Side-chain recognition between an antibody Fv and a BlaI/MecI/CopY family regulator

The target is a transcriptional regulator of the BlaI/MecI/CopY family from Bacteroidales, and the sequence used here may represent just one domain of it. The site comprises two helical stretches and a proline-rich loop, and it presents charged and nonpolar side chains close together.

Target sequence: MKKLTPREEELMQIFWERGPLFVKDIVAGMPDPKPHTNTISTFVRILEEKGFLSHNSFGKSHQYYPIISSDDYQCYTIKGIINKFFNNSFTQMVSTLFKKEDISEEELRELLQKVEEAHKNKE

Starting antibody Fv: VH: QVQLVESGGGLVKPGGSLRLSCAASGFTFSTYQMTWIRQAPGQGLEWVSYISTGGGTIYYADSVKGRFTISRDNAKNSLFLQMNSLRVEDTAVYYCARDQFPQPFNVWGQGTTVTVSS VL: DIQMTQSPSSLSASVGDRVTITCRASQSIEFYLNWYQQKPGKAPKLLIYAASSLRSGVPSRFSGSGSGTDFTLTISSLQPEDFATYYCQQDYSDNIYTFGQGTRLEIK

The two are predicted to dock like this:
Amino acid sequence: MKKLTPREEELMQIFWERGPLFVKDIVAGMPDPKPHTNTISTFVRILEEKGFLSHNSFGKSHQYYPIISSDDYQCYTIKGIINKFFNNSFTQMVSTLFKKEDISEEELRELLQKVEEAHKNKE
Amino acid sequence: QVQLVESGGGLVKPGGSLRLSCAASGFTFSTYQMTWIRQAPGQGLEWVSYISTGGGTIYYADSVKGRFTISRDNAKNSLFLQMNSLRVEDTAVYYCARDQFPQPFNVWGQGTTVTVSS
Amino acid sequence: DIQMTQSPSSLSASVGDRVTITCRASQSIEFYLNWYQQKPGKAPKLLIYAASSLRSGVPSRFSGSGSGTDFTLTISSLQPEDFATYYCQQDYSDNIYTFGQGTRLEIK
């Protein structure tokens, strides 16, 4: 999965929230003053080239839709951080956040309980 | 009328604190990322901080990390910058700016002046 | 860290002149470059985004070009109201919103 720039992530968020869109629909939903349509077309084609979007053809117009979900992208991003900075160790990441008080003991217990419930319900 | 208005600037001694506010009107504030940008007397523009629409993503310039805190209250159409441990080099006009892809900083306030001196 | 270097730092020109201001990034920022105009005592104003896209309401004598590391702002026929300081700014990387040092354009 290719990395997105912060601006490309903003555009992907529009697709993840609204589903399939024509470029004209994206521009119409943007606040005034509206950006130039060609600028949005350029960004959309970049996202398609990076493998995040595909399209349906409707005559001369393309309706673009995401082919990588928001959840899959979030998971990929988190795994990349764990690999790069925490030696592929989820435990090392959680331990670091807990030591810095970015996660509480209560939050860890709640997470464990949710995982146990989800595992139980898979049967 | 789309408008941003900063307030809370003033004179403060080094080590002191100030809280800047930015009041938004004429647009749906909650749908825009917001930034603080500053300009020291006779100097260029320096980006200070960014906050996403819901406040879930926050960035700081290295020069202010650990000292400044950006926040927003979408119900009150307000952006804030809490500035602690102020230094003389923080002396500047502070602007709030509206940001939304693909047009960064498409609306600016008039600025509020912060002076840090003994 | 992406440094943005503008050239020249200051420039004198006459009304009607063609003016060119350059901006160089220390690494490729593709086309994620923006141009701002600032008049004395006022907040900056966005002119150009995505290297070459003109903001609605900005006069057509302003244009932007370039990609990668080298970018240009051009004013095709300078007007009295164009005397200002111009800034480039990148929004490419996780180091969000680096500005160039500015180019002051003065009347000759």

Binder residues are labelled VH or VL, and residues without either label belong to the target. Numbering is sequential along each chain and follows no antibody convention. All structures and outcomes are computed rather than measured, with each change judged by a model's assessment of the interface.

In the starting design, CDR-H3 places VH Phe101 among Arg7, Glu10, Leu11, Met30 and Phe43, while VH Asp99 and VL Asp91 form salt bridges with Arg7. Aromatic VL side chains cover neighboring parts of the helices and loop. Each trial modifies the best design so far, called the reference, and is compared with it. Changes are carried forward only when the variant becomes the new reference.

Trial 1 makes VH Pro104→Ser + VL Phe31→Thr, and predicted affinity decreases. In the reference, VL Phe31 of CDR-L1 lies against Thr42, Phe43 and Ile46, whereas VH Pro104 of CDR-H3 only grazes Arg7. The variant cannot be placed reliably on the target. Threonine is probably too small to cover this largely nonpolar helical face, but removing the proline could also loosen CDR-H3, and the two effects cannot be separated.

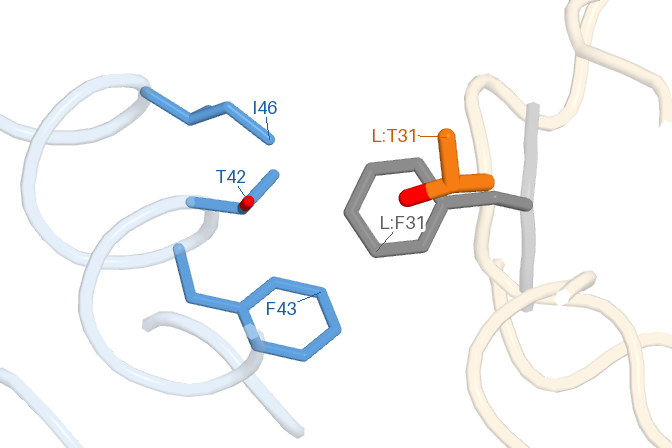
VL Phe31→Thr is shown beside Thr42, Phe43 and Ile46, with the old side chain in gray, the new one in orange and target residues in blue. The close-ups each come from a single predicted structure, whose polar contacts are dashed; the text follows the consensus of the predictions, so the two can differ.

Trial 2, VL Tyr49→Ser, is computed to be unfavorable. Although it is a framework residue, the tyrosine rests on Pro35 and Thr39 and hydrogen-bonds to the backbone of His36. The variant has no dependable pose. Serine keeps a hydroxyl, but it lacks the ring and is presumably too short to reach the same backbone partner.

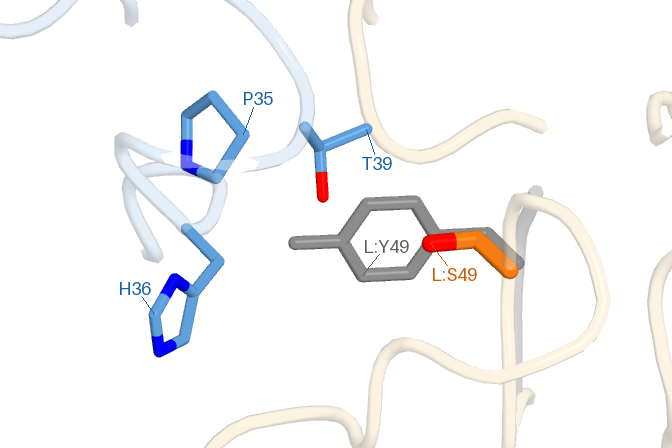
VL Tyr49→Ser is shown with Pro35, His36 and Thr39, the variant being superimposed on the earlier design's pose.

In trial 3, VL Asp94→Phe gives a design that is less likely to bind, by the model. This CDR-L3 aspartate forms a salt bridge with Lys3, which an uncharged ring cannot do. Losing that pairing may explain the cost in this reference, although the variant's position is too uncertain to show what the ring touches.

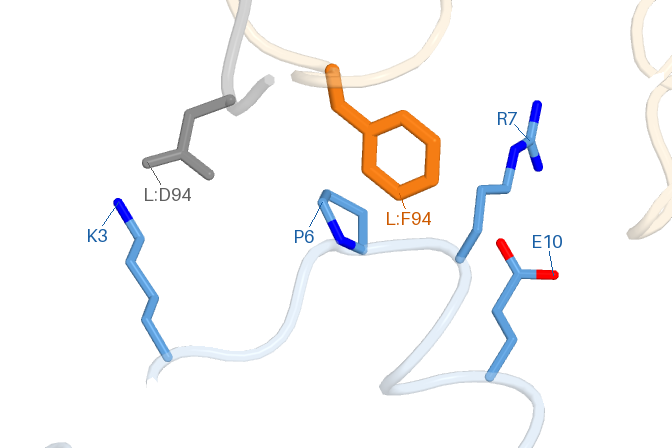
VL Asp94→Phe is shown with Lys3, Pro6, Arg7 and Glu10.

Trial 4 combines VL Glu30→His + VL Tyr92→Met and leaves predicted affinity about the same. The histidine removes a negative charge in CDR-L1 that lies near Glu8, but finds no stable partner of its own. In CDR-L3, methionine packs against Thr5 as the tyrosine does, while VL Tyr32 loses its contact with Arg7. Either the repulsion matters little, or relieving it is offset by the lost packing.

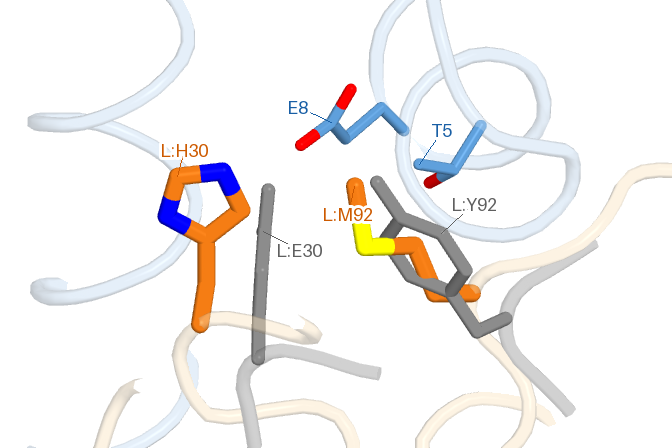
VL Glu30→His + VL Tyr92→Met is shown with Thr5 and Glu8.

With VL Phe31→Asn in trial 5, predicted affinity decreases. The ring that covers Thr42, Phe43 and Ile46 gives way to a small polar amide, and the model settles on no clear arrangement. This change stands alone, so it supports the inference from trial 1 that the helical face prefers a broad nonpolar partner.

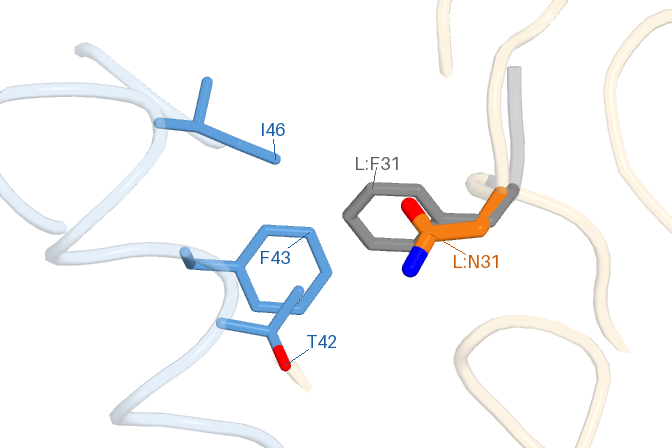
VL Phe31→Asn is shown with Thr42, Phe43 and Ile46.

Trial 6 makes VL Arg55→Tyr, and predicted affinity increases. The arginine, in CDR-L2, has no persistent contact with the target, whereas the tyrosine lies against Pro33. Neighboring VL Ser56 also comes to rest on that proline, although VH Gln103 loses its hydrogen bond to the Pro33 backbone. Aromatic faces pair well with proline rings, and the added packing plausibly outweighs the lost bond. This variant becomes the reference.

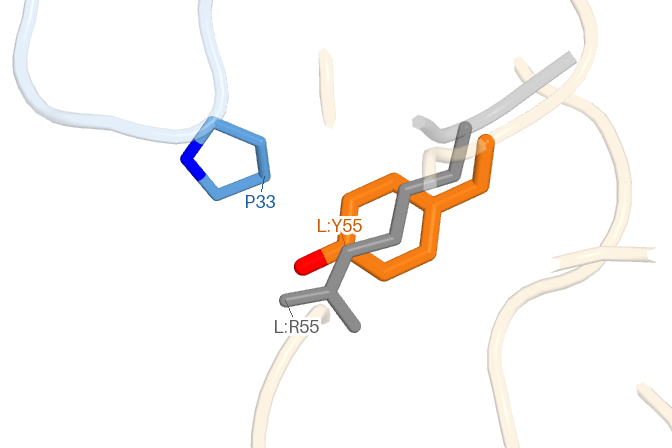
VL Arg55→Tyr is shown with Pro33.

Trial 7, VH Phe101→Tyr + VL Leu54→Met, is computed to be unfavorable. VH Phe101 sits among Arg7, Glu10, Leu11, Met30 and Phe43, while VL Leu54 of CDR-L2 only brushes His36. An added hydroxyl could crowd the ring's surroundings or be buried without a hydrogen-bond partner. No reliable pose is available to check this, and the methionine may share the responsibility.

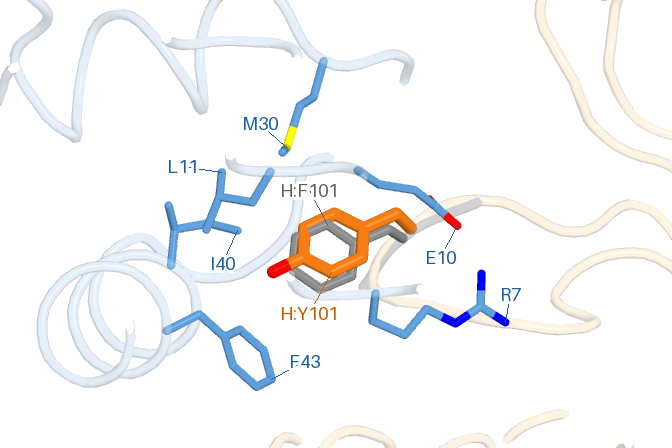
VH Phe101→Tyr is shown with Arg7, Glu10, Leu11, Met30, Ile40 and Phe43.

Trial 8 introduces VL Tyr32→Trp + VL Ala50→Val, and predicted affinity decreases sharply. VL Tyr32 of CDR-L1 contacts Arg7, Glu8 and Phe43 and hydrogen-bonds to Glu8, and VL Ala50 of CDR-L2 also meets Phe43. Both replacements are bulkier, and tryptophan lacks the phenolic hydroxyl. Crowding around Phe43 is a reasonable explanation, but the variant's placement is uncertain and neither change is tested alone.

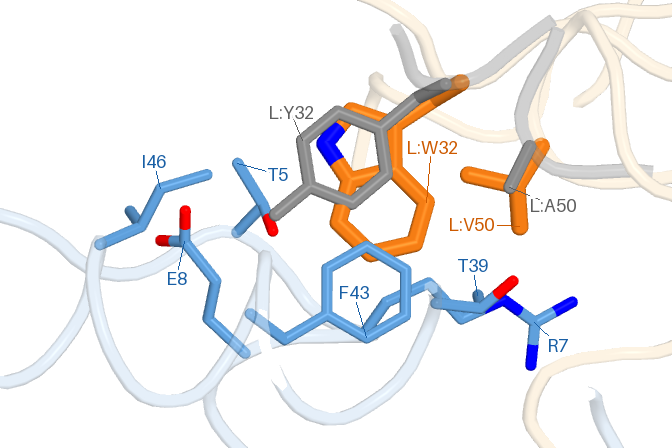
VL Tyr32→Trp + VL Ala50→Val is shown with Thr5, Arg7, Glu8, Thr39, Phe43 and Ile46.

In trial 9, VL Ser52→Asp is computed to be roughly neutral. Neither side chain at this CDR-L2 position holds a lasting contact with the target, so the new charge probably faces solvent. VH Phe101 loses its packing against Glu10 with no evident net cost.

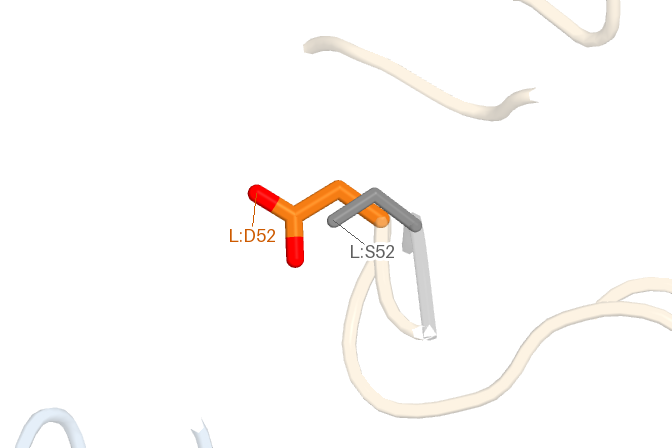
VL Ser52→Asp is shown with no target residue near enough to be drawn.

Trial 10, VL Tyr49→Ile + VL Ser53→Thr, yields a design far less likely to bind, by the model. In the reference, the tyrosine engages Pro35, Thr39 and the His36 backbone, and VL Ser53 of CDR-L2 hydrogen-bonds to Thr39. The variant has no well-defined pose. Isoleucine is nonpolar but offers neither a flat ring nor a hydroxyl, which fits the suggestion from trial 2 that tyrosine's shape and reach matter. The extra methyl of threonine may add to the damage.

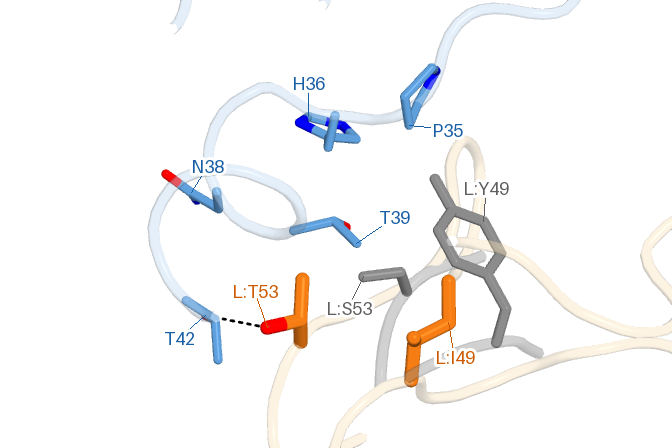
VL Tyr49→Ile + VL Ser53→Thr is shown with Pro35, His36, Asn38, Thr39 and Thr42.

With VH Gln33→Leu in trial 11, predicted affinity is essentially unchanged. The CDR-H1 glutamine hydrogen-bonds to Glu10, whereas leucine makes only glancing contact with Arg7 and Glu10. The bond appears to contribute little, as is common when water can satisfy the same polar groups.

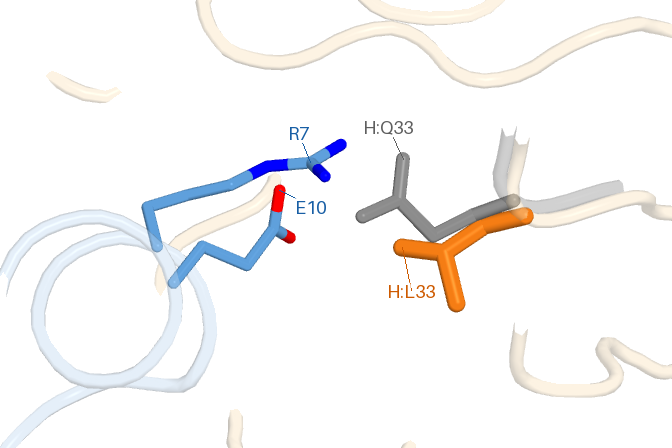
VH Gln33→Leu is shown with Arg7 and Glu10.

Trial 12 makes VL Asp91→Asn, and the design is about as likely to bind, by the model. The CDR-L3 aspartate packs against Arg7 and pairs with its charge, while the neutral amide scarcely reaches it. VH Phe101 also loses contact with Glu10, Leu11 and Met30, and VL Glu30 gains a salt bridge with Lys50. That new pair, together with the remaining VH Asp99 beside Arg7, may compensate, but the contacts do not fully explain the tolerance.

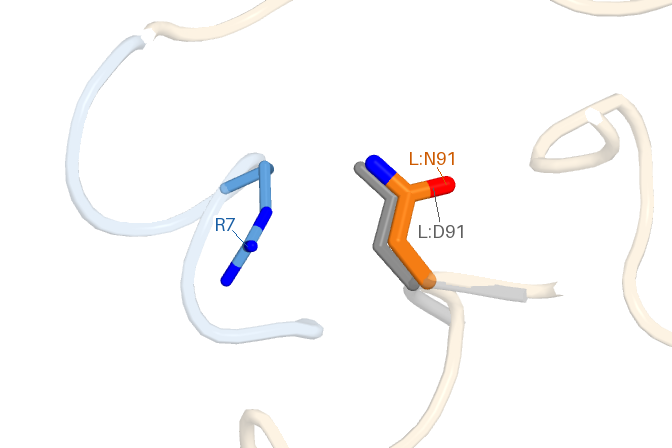
VL Asp91→Asn is shown with Arg7.

Trial 13 introduces VH Gln100→Arg + VL Tyr97→Phe, and predicted affinity increases greatly. The arginine in CDR-H3 rests on Pro31 just as the glutamine does, and VL residue 97 in CDR-L3 trades a marginal contact with Pro6 for one with Arg7. Nearby, VH Pro102 gains contact with Met30 and loses it with Phe43. CDR-H3 may be seated differently, but these modest shifts do not account for so large a gain, and neither change can be credited alone. Both enter the reference.

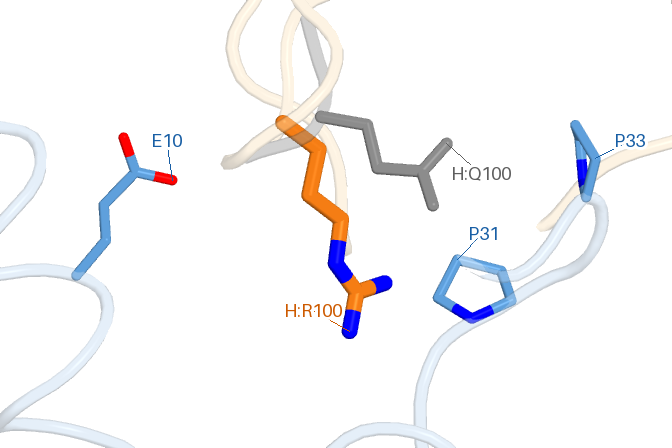
VH Gln100→Arg is shown with Glu10, Pro31 and Pro33.

Trial 14, VH Arg100→Gln + VL Tyr55→His, is computed to be unfavorable. The restored glutamine hydrogen-bonds to the Pro31 backbone, and VH Tyr32 gains packing against Pro31 and a bond to the Asp32 backbone. However, the smaller histidine only skims Pro33, VH Pro102 shifts from Met30 back to Phe43, and VL Ala50 loses Phe43. The new hydrogen bonds apparently do not repay what is lost. The result fits a role for VH Arg100, VL Tyr55 or both, and the reference keeps them.

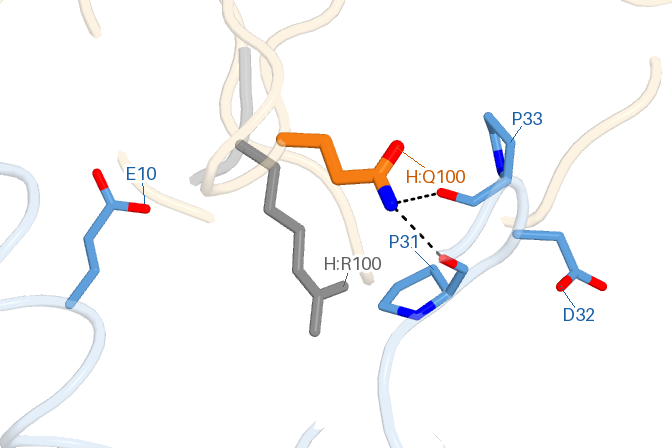
VH Arg100→Gln is shown with Glu10, Pro31, Asp32 and Pro33.

In trial 15, VL Ser93→Asp + VL Asp94→Phe gives a design more likely to bind, by the model. Both original CDR-L3 residues touch Pro6 only lightly. The new aspartate has no stable target contact, but the phenylalanine lies against Pro6 and Arg7. The same ring is computed to be unfavorable in trial 3, where it displaces a salt bridge with Lys3. That bridge is absent from the present reference, so the packing may now come at less cost. The adjacent aspartate also preserves the loop's net charge, which could contribute. This variant becomes the reference.

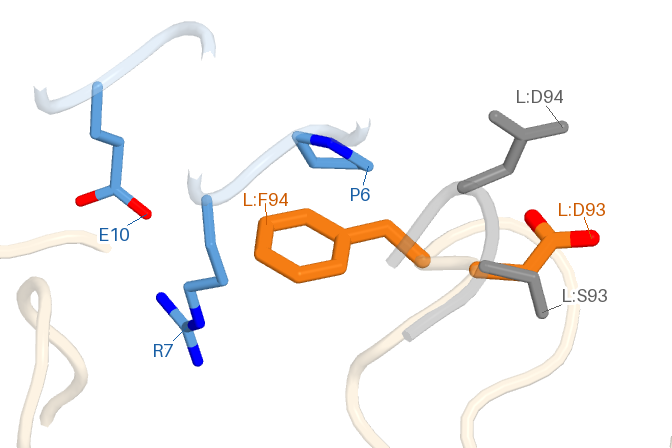
VL Ser93→Asp + VL Asp94→Phe is shown with Pro6, Arg7 and Glu10.

Trial 16 combines VH Gln33→Arg + VL Tyr92→Leu, with little effect on predicted affinity. The arginine replaces a hydrogen bond to Glu10 with packing and a salt bridge, but also brings positive charge close to Arg7. Leucine merely grazes Thr5 and Pro6, where tyrosine rests on Thr5. Packing is also lost between VH Pro102 and Ile40, VL Tyr32 and Glu8, and VL Ala50 and Phe43. Gains and losses seem to cancel, and the reference stands.

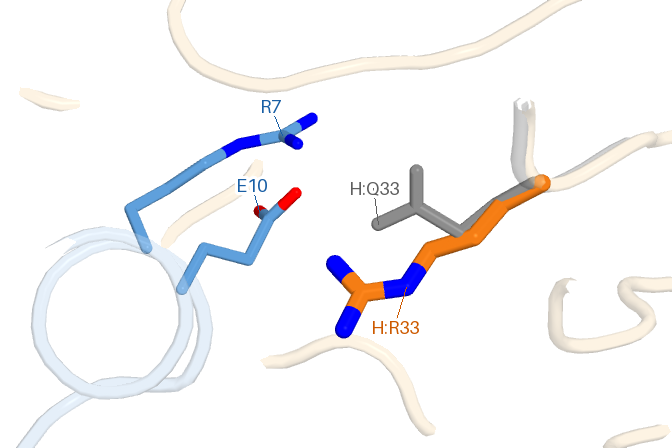
VH Gln33→Arg is shown with Arg7 and Glu10.

The best design overall is that of trial 15, carrying VH Gln100→Arg + VL Arg55→Tyr + VL Ser93→Asp + VL Asp94→Phe + VL Tyr97→Phe. Its predicted affinity is far above that of the starting design, and its interface is modelled with moderate confidence.

Final sequence: VH: QVQLVESGGGLVKPGGSLRLSCAASGFTFSTYQMTWIRQAPGQGLEWVSYISTGGGTIYYADSVKGRFTISRDNAKNSLFLQMNSLRVEDTAVYYCARDRFPQPFNVWGQGTTVTVSS VL: DIQMTQSPSSLSASVGDRVTITCRASQSIEFYLNWYQQKPGKAPKLLIYAASSLYSGVPSRFSGSGSGTDFTLTISSLQPEDFATYYCQQDYDFNIFTFGQGTRLEIK

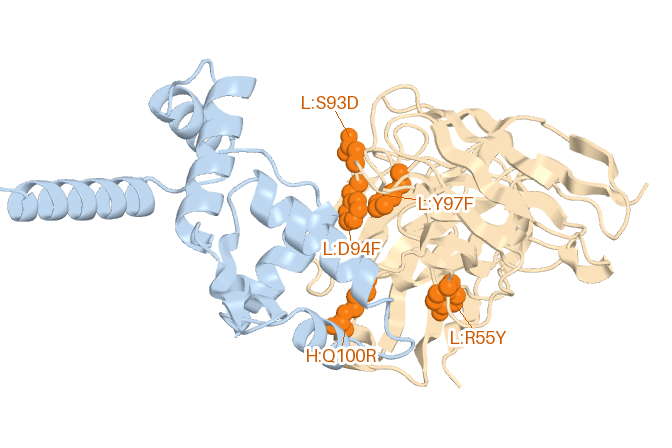
The whole final complex is shown with the target in pale blue, the binder in pale orange and the side chains that differ from the start as orange spheres.

The predictions favor a binder that lays aromatic rings over this target's nonpolar helical face and its prolines. Single changes give the clearest support to VL Phe31 against Thr42 and Phe43, VL Tyr49 against Pro35, Thr39 and the His36 backbone, and VL Tyr55 against Pro33. Paired changes suggest keeping VH Phe101 at the center, with VL Tyr32 and a small VL Ala50 beside Phe43. They also favor VH Arg100 together with VL Phe97, and VL Phe94 on Pro6 together with VL Asp93, in a setting where no Lys3 salt bridge is sacrificed.

The model disfavors small polar replacements for the rings at VL positions 31 and 49 and, less certainly, extra bulk around Phe43 or a hydroxyl on VH Phe101. Acidic partners for Arg7 remain in the final design, but VL Asp91 tolerates an amide and VH position 33 accepts quite different side chains. Adjusting charges around Arg7, Glu8 and Glu10 through VH position 33 or VL positions 30 and 91 brings no predicted gain, so the predictions give priority to preserving and extending the aromatic packing.